Target, an aspartyl protease from Caulobacter: MRSRVSFLIAFAALPWATLGVAHAGETRCWFENGAVIAPAAIGDMAGDYVVDLSAPRTLLHNTKAQMAGITTEAVTLPVQIAGLKASAVTVTIADLDDRGAGFVTPIAGVIGMDVLAGHSIEIDFSACQVRIDQPWRARRQVVLPVEVIDGLPTIAAAVSDGPTARSGAFAIDTASRAMARLSTREGRVAGKLDVNARHKAPARLRALSIAGVLAENVPATLAEDLPEGVSGTLGTALWARHRLRLSADARTLSIAP

Starting minibinder: MSRRVLRFILALAEYLERVLPDDLDITVTAEPAEPDAEPTDNSLILNDGGRFYRITITIEPRR

In silico complex, binder last:
């Protein structure tokens, strides 16, 4: 009878036992170093994928591409996640070793906003569940306006080194544990972050404010890969124990306990 | 500088980001000021429990 225990995923922990179960419009997820990991498929390559609202493009890991005989830099394939079927996605082949560094789970790729745009996306960071195009219910919530910059949904936030505060557009990072990553310009406001600090301990913002909620002494690092007009990213340490929902029209982000 | 002044300049920067055009960079600074300091076209004077600050708003085109 155990052979049907194909719920082998088994374990570990309960979280692994729930992975890979997808119902129409939802799937369970888990966290690897702050990255939201969920079962998905690019073409026939079913596997475990990072779900990243701060990624403008869907990526296939080059090792998976090689195993499938893909030799180009990009390929058009269907993408499936949580019951969503996107029929023709231009998927970029990328080396994802750094993204998955220190993960227990080998990742097959990254599901980005090119797939997710046009759909409502809910991520529950307490139970770890990804829901797409499902009803949203929240007794108490904060609803923030979203500006889409270069394909990335962003929210307004402000950072400060103490005497100087600057506002900007911040992408929603569901793929790293960093609390904040800042453009080089914003890093100068935040107390002159070392531009080479990506291999050192993170620096600290004197303060970060989102929707009038102040956080002080916030760990931050520099980011060199941000599109023009994006001031930084806000990572999963900020979203912990919350439920997020990006509306299908990408005009609002809802944040609830 | 007190937590109240810090909260004020952050809240002001966030508010201006929300209500002004999205092609602008907004900076809000707090500098110590004399009790008799006067506002300017782009600054106001904040009294935080007898400590005075010049709060300056700088708005520039976003690059």
């Amino acid at each position: 009878m155990r052979s049907r225990v194909s719920f082998l995923i088994a374990f570990a922990a309960l979280p692994w036992a729930t992975l890979g179960v997808a119902h129409a419009g939802e799937t369970r997820c888990w966290f690897e170093n702050g990255a939201v990991i969920a079962p998905a498929a690019i073409g026939d390559m079913a596997g475990d994928y990072v779900v990243d609202l701060s990624a403008p493009r869907t990526l296939l890991h080059n090792t998976k591409a090689q195993m499938a005989g893909i030799t180009t830099e990009a390929v058009t394939l269907p993408v499936q996640i949580a019951g969503l079927k996107a029929s023709a996605v231009t998927v970029t082949i990328a080396d994802l070793d750094d993204r998955g560094a220190g993960f227990v789970t080998p990742i097959a790729g990254v599901i980005g906003m090119d797939v997710l745009a046009g759909h409502s996306i809910e991520i529950d960071f307490s139970a770890c569940q990804v829901r797409i195009d499902q009803p949203w219910r929240a007794r108490r919530q904060v609803v923030l306006p979203v500006e889409v910059i270069d394909g990335l949904p962003t929210i307004a936030a402000a950072v400060s080194d103490g005497p100087t505060a600057r506002s900007g557009a911040f992408a929603i990072d569901t793929a790293s544990r960093a609390m904040a990553r800042l453009s080089t310009r914003e890093g100068r406001v935040a107390g002159k972050l070392d531009v080479n600090a990506r291999h050192k301990a993170p620096a600290r913002l004197r303060a970060l404010s989102i929707a009038g909620v102040l956080a002080e002494n916030v760990p931050a690092t520099l980011a060199e890969d941000l599109p023009e007009g994006v001031s930084g990213t806000l990572g999963t340490a900020l979203w912990a124990r919350h439920r997020l929902r990006l509306s299908a029209d990408a005009r609002t982000l809802s944040i609830a306990p | 500088m007190s937590r109240r002044v810090l909260r004020f300049i952050l809240a002001l920067a966030e508010y201006l980001e929300r209500v002004l055009p999205d092609d602008l960079d907004i900076t809000v600074t707090a500098e110590p000021a004399e009790p008799d300091a006067e506002p300017t076209d782009n600054s106001l004077i904040l009294n935080d429990g007898g400590r005075f600050y010049r709060i300056t708003i700088t708005i520039e085109p976003r690059r």

The site centers on an exposed target strand, Thr164 to Ser167, which pairs with the binder's first strand. Alongside it, the binder's first helix covers a shallow surface that includes target Ala158, Ala207, Ser209 and Leu214. The binder ends at position 63, so higher numbers always belong to the target.

All structures here are models, and every effect on binding is computed, not measured. Each design is compared with the reference, the best design so far, which at first is the starting sequence.

Which way does L10R/E14R shift predicted affinity?

Sharply downward, and the model cannot place the binder reliably. In the reference, helix residue Leu10 nestles against target Ala158, Val159, Ser160, Ala165 and Ser209, while Glu14 hydrogen-bonds to Ser209 and the backbone of Ala211 and Gly212. Burying a charge in Leu10's largely nonpolar seat is a plausible cause, though the edits are not tested separately.

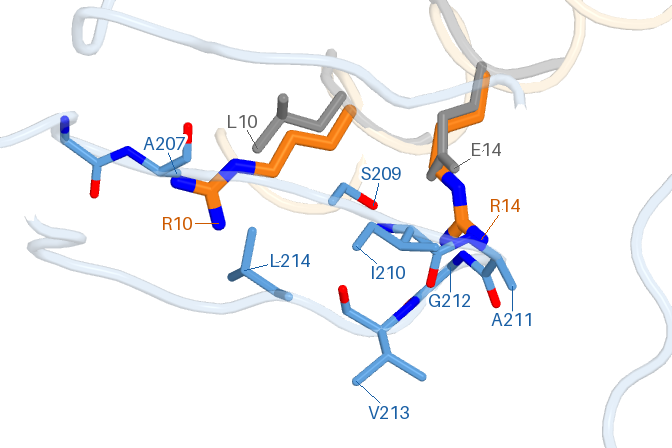
L10R/E14R overlaid on the reference pose near Ala207, Ser209 and Leu214, with old side chains gray, new ones orange and target residues blue. In every panel, a dashed line is a polar contact in that particular model; only those that persist from model to model count as bonds in the text.

Does E60L make the modeled association less stable?

Yes, far less stable, with no dependable pose. Glu60, on the binder's third strand, has no lasting contact with the target, so the contacts do not explain the loss.

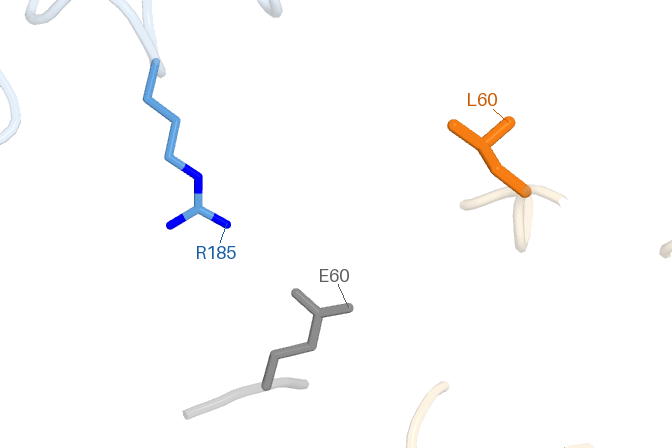
E60L overlaid on the reference pose, with target Arg185.

Is binding predicted to be tighter or looser after E60D?

Neither, really, so the reference stays. Like glutamate, Asp60 makes no persistent target contact. Since aspartate is tolerated and leucine is not, polarity or negative charge may matter here, perhaps for the binder's own fold.

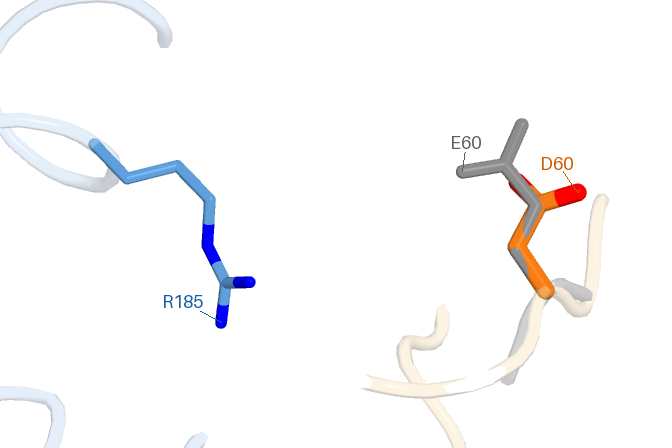
E60D, with target Arg185.

Does L6W/T29V raise, lower or preserve predicted binding?

It lowers it greatly, leaving the binder's placement uncertain. Helix residue Leu6 normally fits against target Gly162, Arg206, Ala207 and Glu216, and strand residue Thr29 rests on Thr164. Tryptophan may be too bulky for that fit, although valine's lack of a hydroxyl could also contribute.

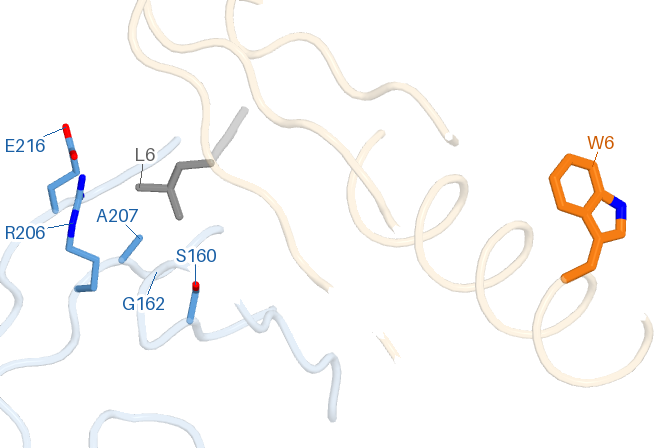
L6W overlaid on the reference pose near Gly162, Arg206, Ala207 and Glu216.

Does E14M/I26A hurt or help predicted binding?

It hurts badly, and no convincing complex emerges. Methionine cannot reproduce Glu14's hydrogen bonds around target Ser209. Ile26 pairs with Ser167 through its backbone, which alanine could also do, but the smaller side chain may support the binder's strand less well. Either edit could be responsible.

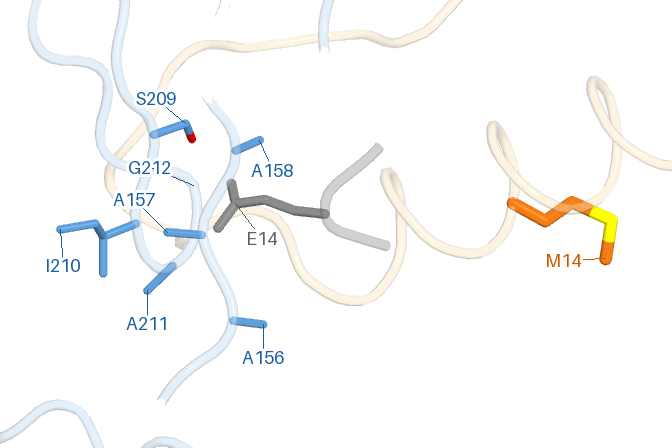
E14M overlaid on the reference pose near Ala158, Ser209 and Ala211.

In which direction does R3Q/E14F move expected affinity?

Steeply downward, without a trustworthy pose. Arg3, at the start of the helix, lies on target Leu214 and forms a salt bridge with Glu216. Glutamine gives up that charge, while phenylalanine puts a rigid ring where Glu14 meets the target backbone. Crowding at position 14 is one possible explanation.

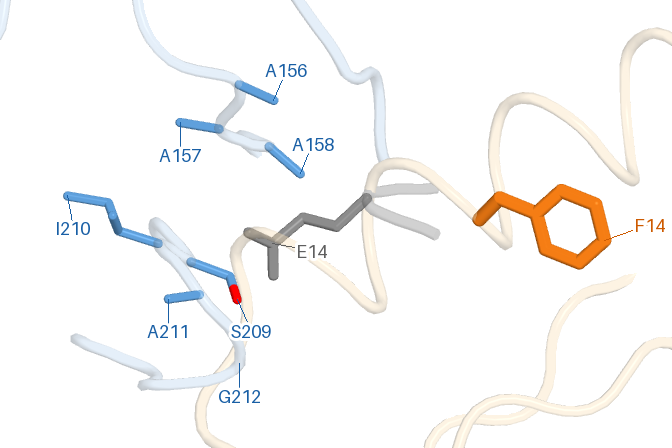
E14F overlaid on the reference pose near Ala158, Ser209 and Gly212.

Is the computed association less stable with R3Q/E14P?

Yes, much less, and the model settles on no clear arrangement. Arg3's charge and Glu14's carboxylate are both removed. Proline also lacks the backbone hydrogen that a mid-helix residue needs, so it may distort the binding helix.

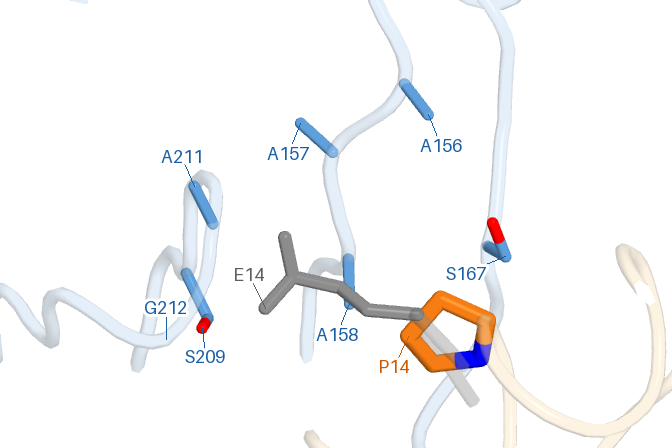
E14P near target Ala158, Ser167 and Ser209.

Tighter or looser predicted binding after L6P?

Far looser, with no reliable docking. Proline probably both disturbs the helix and fails to fill Leu6's place against target Arg206 and Ala207. With only one edit, the loss belongs to this position.

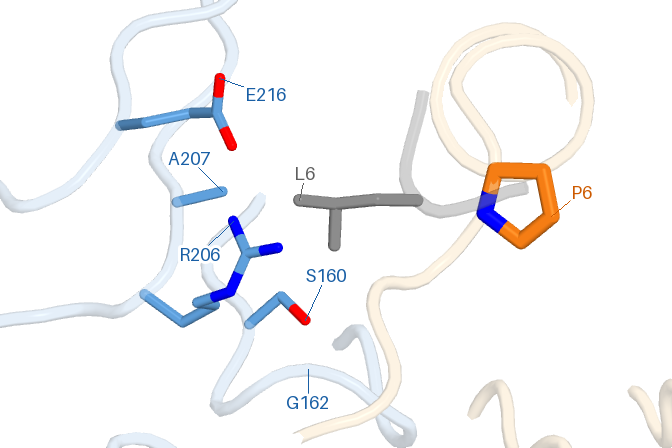
L6P overlaid on the reference pose near Gly162, Arg206 and Ala207.

Is I26M/A30L expected to raise, lower or preserve binding?

It lowers predicted binding, though the binder still docks. Position 26 trades its backbone pairing with target Ser167 for a hydrogen bond to Arg166. Leu30 keeps the backbone bond to Pro163 and adds packing there.

Elsewhere, Leu6, Ile9 and Leu10 lose touch with Gly162, Pro163 and Ala165, respectively. Ala13 reaches Arg166, Glu60 gains a salt bridge to Lys192, and Arg62 approaches the like-charged Arg188. The binder seems to shift, but no single change clearly explains the decline.

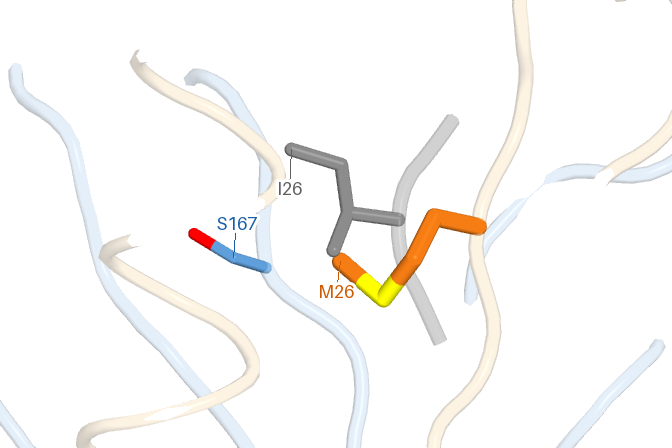
I26M, with target Ser167.

Does L10M/D25E hurt or help binding in the model?

It hurts. Met10 keeps leucine's contacts and extends to target Ala207, Leu208 and Leu214. Glu25, on the first strand, keeps the salt bridges to Arg166 and Arg185 and packs against Arg166, but comes close to the negative Glu186. Repulsion or the greater flexibility of both side chains may offset the added contact.

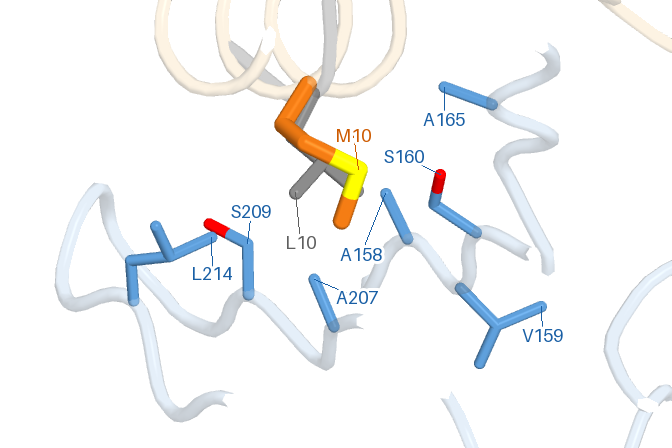
L10M among target Ala158, Val159, Ala207, Ser209 and Leu214.

Where does L6F/A13S send predicted affinity?

A long way down, and the pose becomes doubtful. Phenylalanine brings a broad ring to Leu6's seat by target Ala207. Ala13 lies against Ala165 with a backbone hydrogen bond to Ser167, and serine there is more polar and less suited to a helix. Both could cost something, but every design that replaces Leu6 has fared poorly.

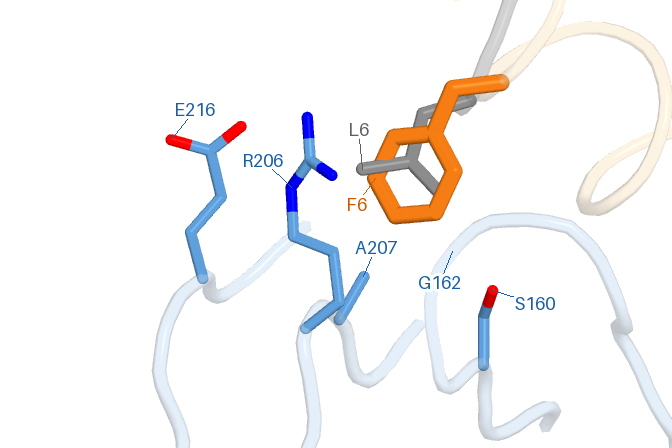
L6F overlaid on the reference pose near Gly162, Arg206 and Ala207.

Does F52Y/R62K destabilize the predicted association?

No, it becomes more stable, and this design is the new reference. Position 52, on the third strand, has no regular target contact with either ring. In the tail, Arg62 only grazes target Gly229, whereas Lys62 sits near the positive Arg188. These contacts do not account for the gain, and neither edit can be credited alone.

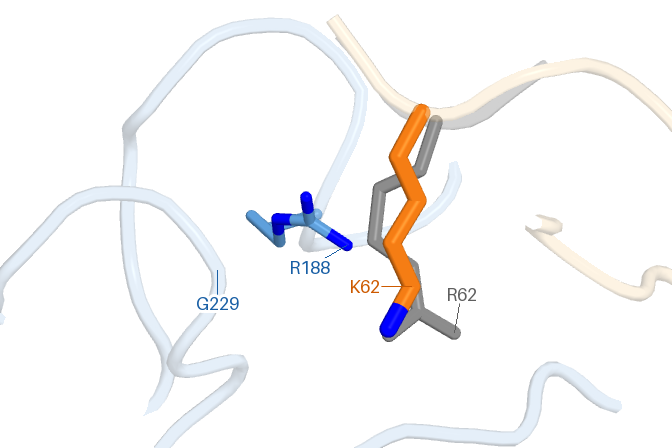
R62K, with target Arg188 and Gly229.

Does E17H make modeled binding tighter or looser?

Tighter, and the edit joins the reference. Glu17, late in the helix, hydrogen-bonds to target Ser167 and touches Ser167 and Gly168. Histidine loses the bond, keeps the packing and also reaches Ala156. A mostly neutral ring may cover these small residues better, and shedding a negative charge may help near target Glu147.

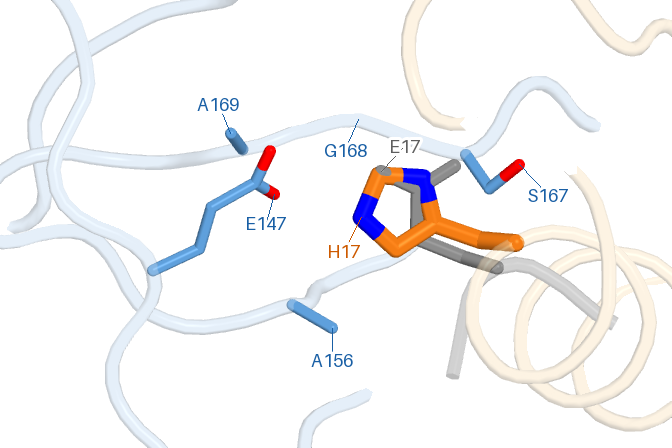
E17H near target Glu147, Ala156, Ser167 and Gly168.

Does D22E raise, lower or preserve expected binding?

It roughly preserves it, and the edit is not kept. Loop residue Asp22 lies near the like-charged target Glu147. Glutamate adds some packing against that residue but leaves the charge mismatch in place, which may be why little changes.

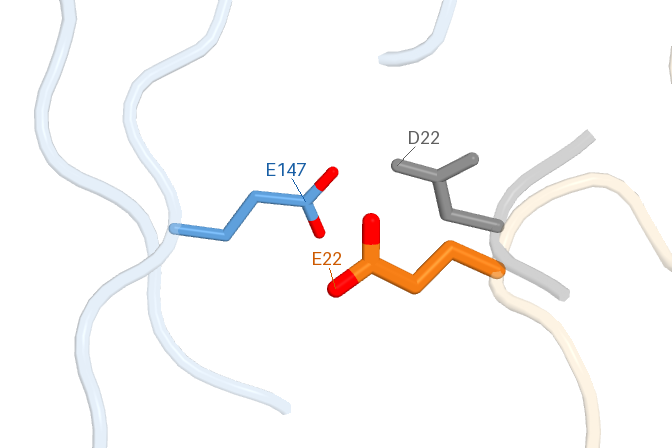
D22E, with target Glu147.

Is R3Q/R63P predicted to hurt or help binding?

Neither, and the reference is unchanged. Gln3 replaces the salt bridge to target Glu216 with a hydrogen bond and packs against Leu214. At the binder's tip, Arg63 only brushes Arg185 and Glu228, while Pro63 rests on Arg185. The salt bridge appears dispensable in this setting, which points toward position 14 as the problem in the earlier R3Q designs.

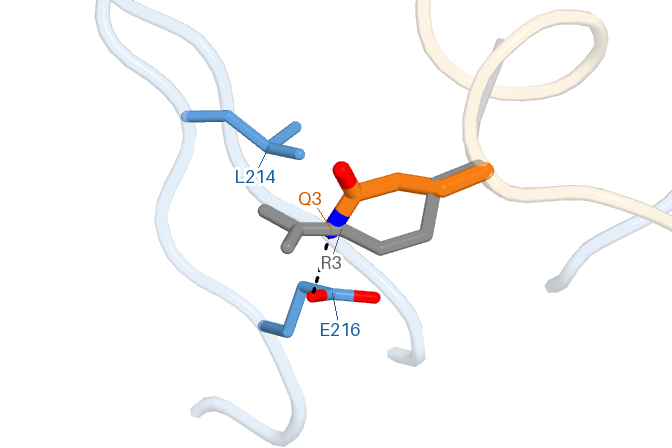
R3Q, with target Leu214 and Glu216.

Which way does E14A/I26P move computed affinity?

Upward, and both edits are carried forward. Ala14 gives up glutamate's packing on target Ala158 and Ser209 and its hydrogen bonds to Ser209, Ala211 and Gly212, and just skims Ser167. Ile26 is by now only lightly in touch with the target strand, and Pro26 merely grazes Arg166. Ala13 gains packing on Arg166, while Arg3, Leu6 and Leu10 lose packing on Glu216, Gly162 and Ala165, respectively.

The contacts offer no clear reason for the gain. Alanine may steady the helix and avoid burying a charge, and proline may stiffen the start of the strand, but their effects cannot be separated.

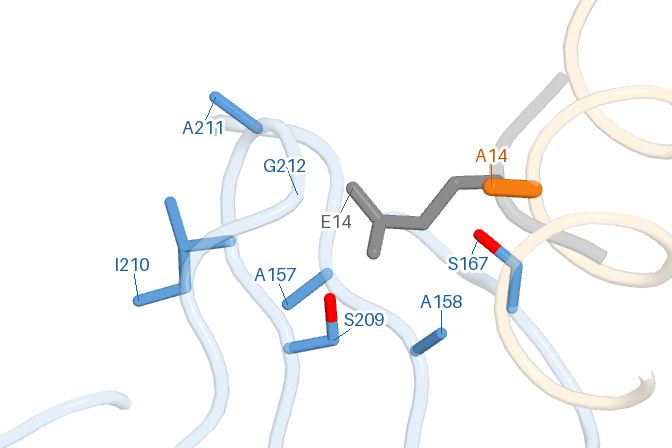
E14A near target Ala158, Ser167, Ser209 and Gly212.

The best design overall combines E14A/E17H/I26P/F52Y/R62K. It is predicted to bind far better than the start, and its modeled interface is well defined.

Final sequence: MSRRVLRFILALAAYLHRVLPDDLDPTVTAEPAEPDAEPTDNSLILNDGGRYYRITITIEPKR

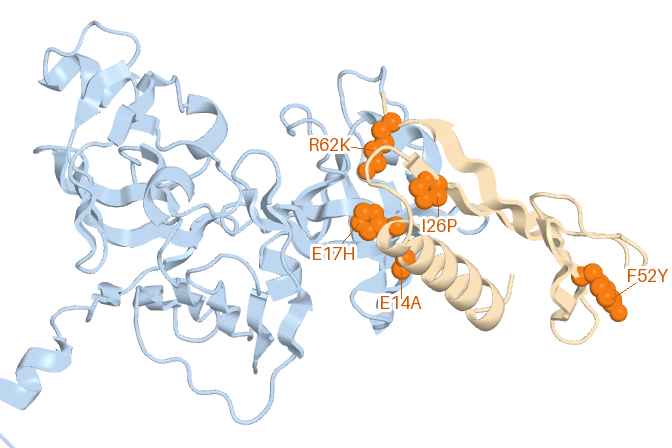
The final complex, with the target pale blue, the binder pale orange and side chains that differ from the start as orange spheres.

What does this target want from a binder?

The predictions favor a paired strand beside a closely fitting helix. On the strand, binder Val28 and Ala30 make backbone bonds to target Ala165 and Pro163, Thr27 hydrogen-bonds to Arg166, and Thr29 lies on Thr164. A short acidic side chain at 25 pairs with Arg166 and Arg185.

On the helix, the models favor leucine at 6 against Arg206 and Ala207, and at 10 against Ala158 to Ser160 and Ser209, with Ile9 and Ala13 over Ala165. Histidine is preferred to glutamate at 17, above Ser167 and Gly168. Alanine at 14 does well together with proline at 26, and position 3 appears to accept arginine or glutamine facing Glu216.

The predictions argue against proline within the helix and leucine in place of the acid at 60. Less certainly, since these edits come in pairs, they also disfavor aromatic rings at 6, arginine or methionine at 10, and bulky replacements at 14.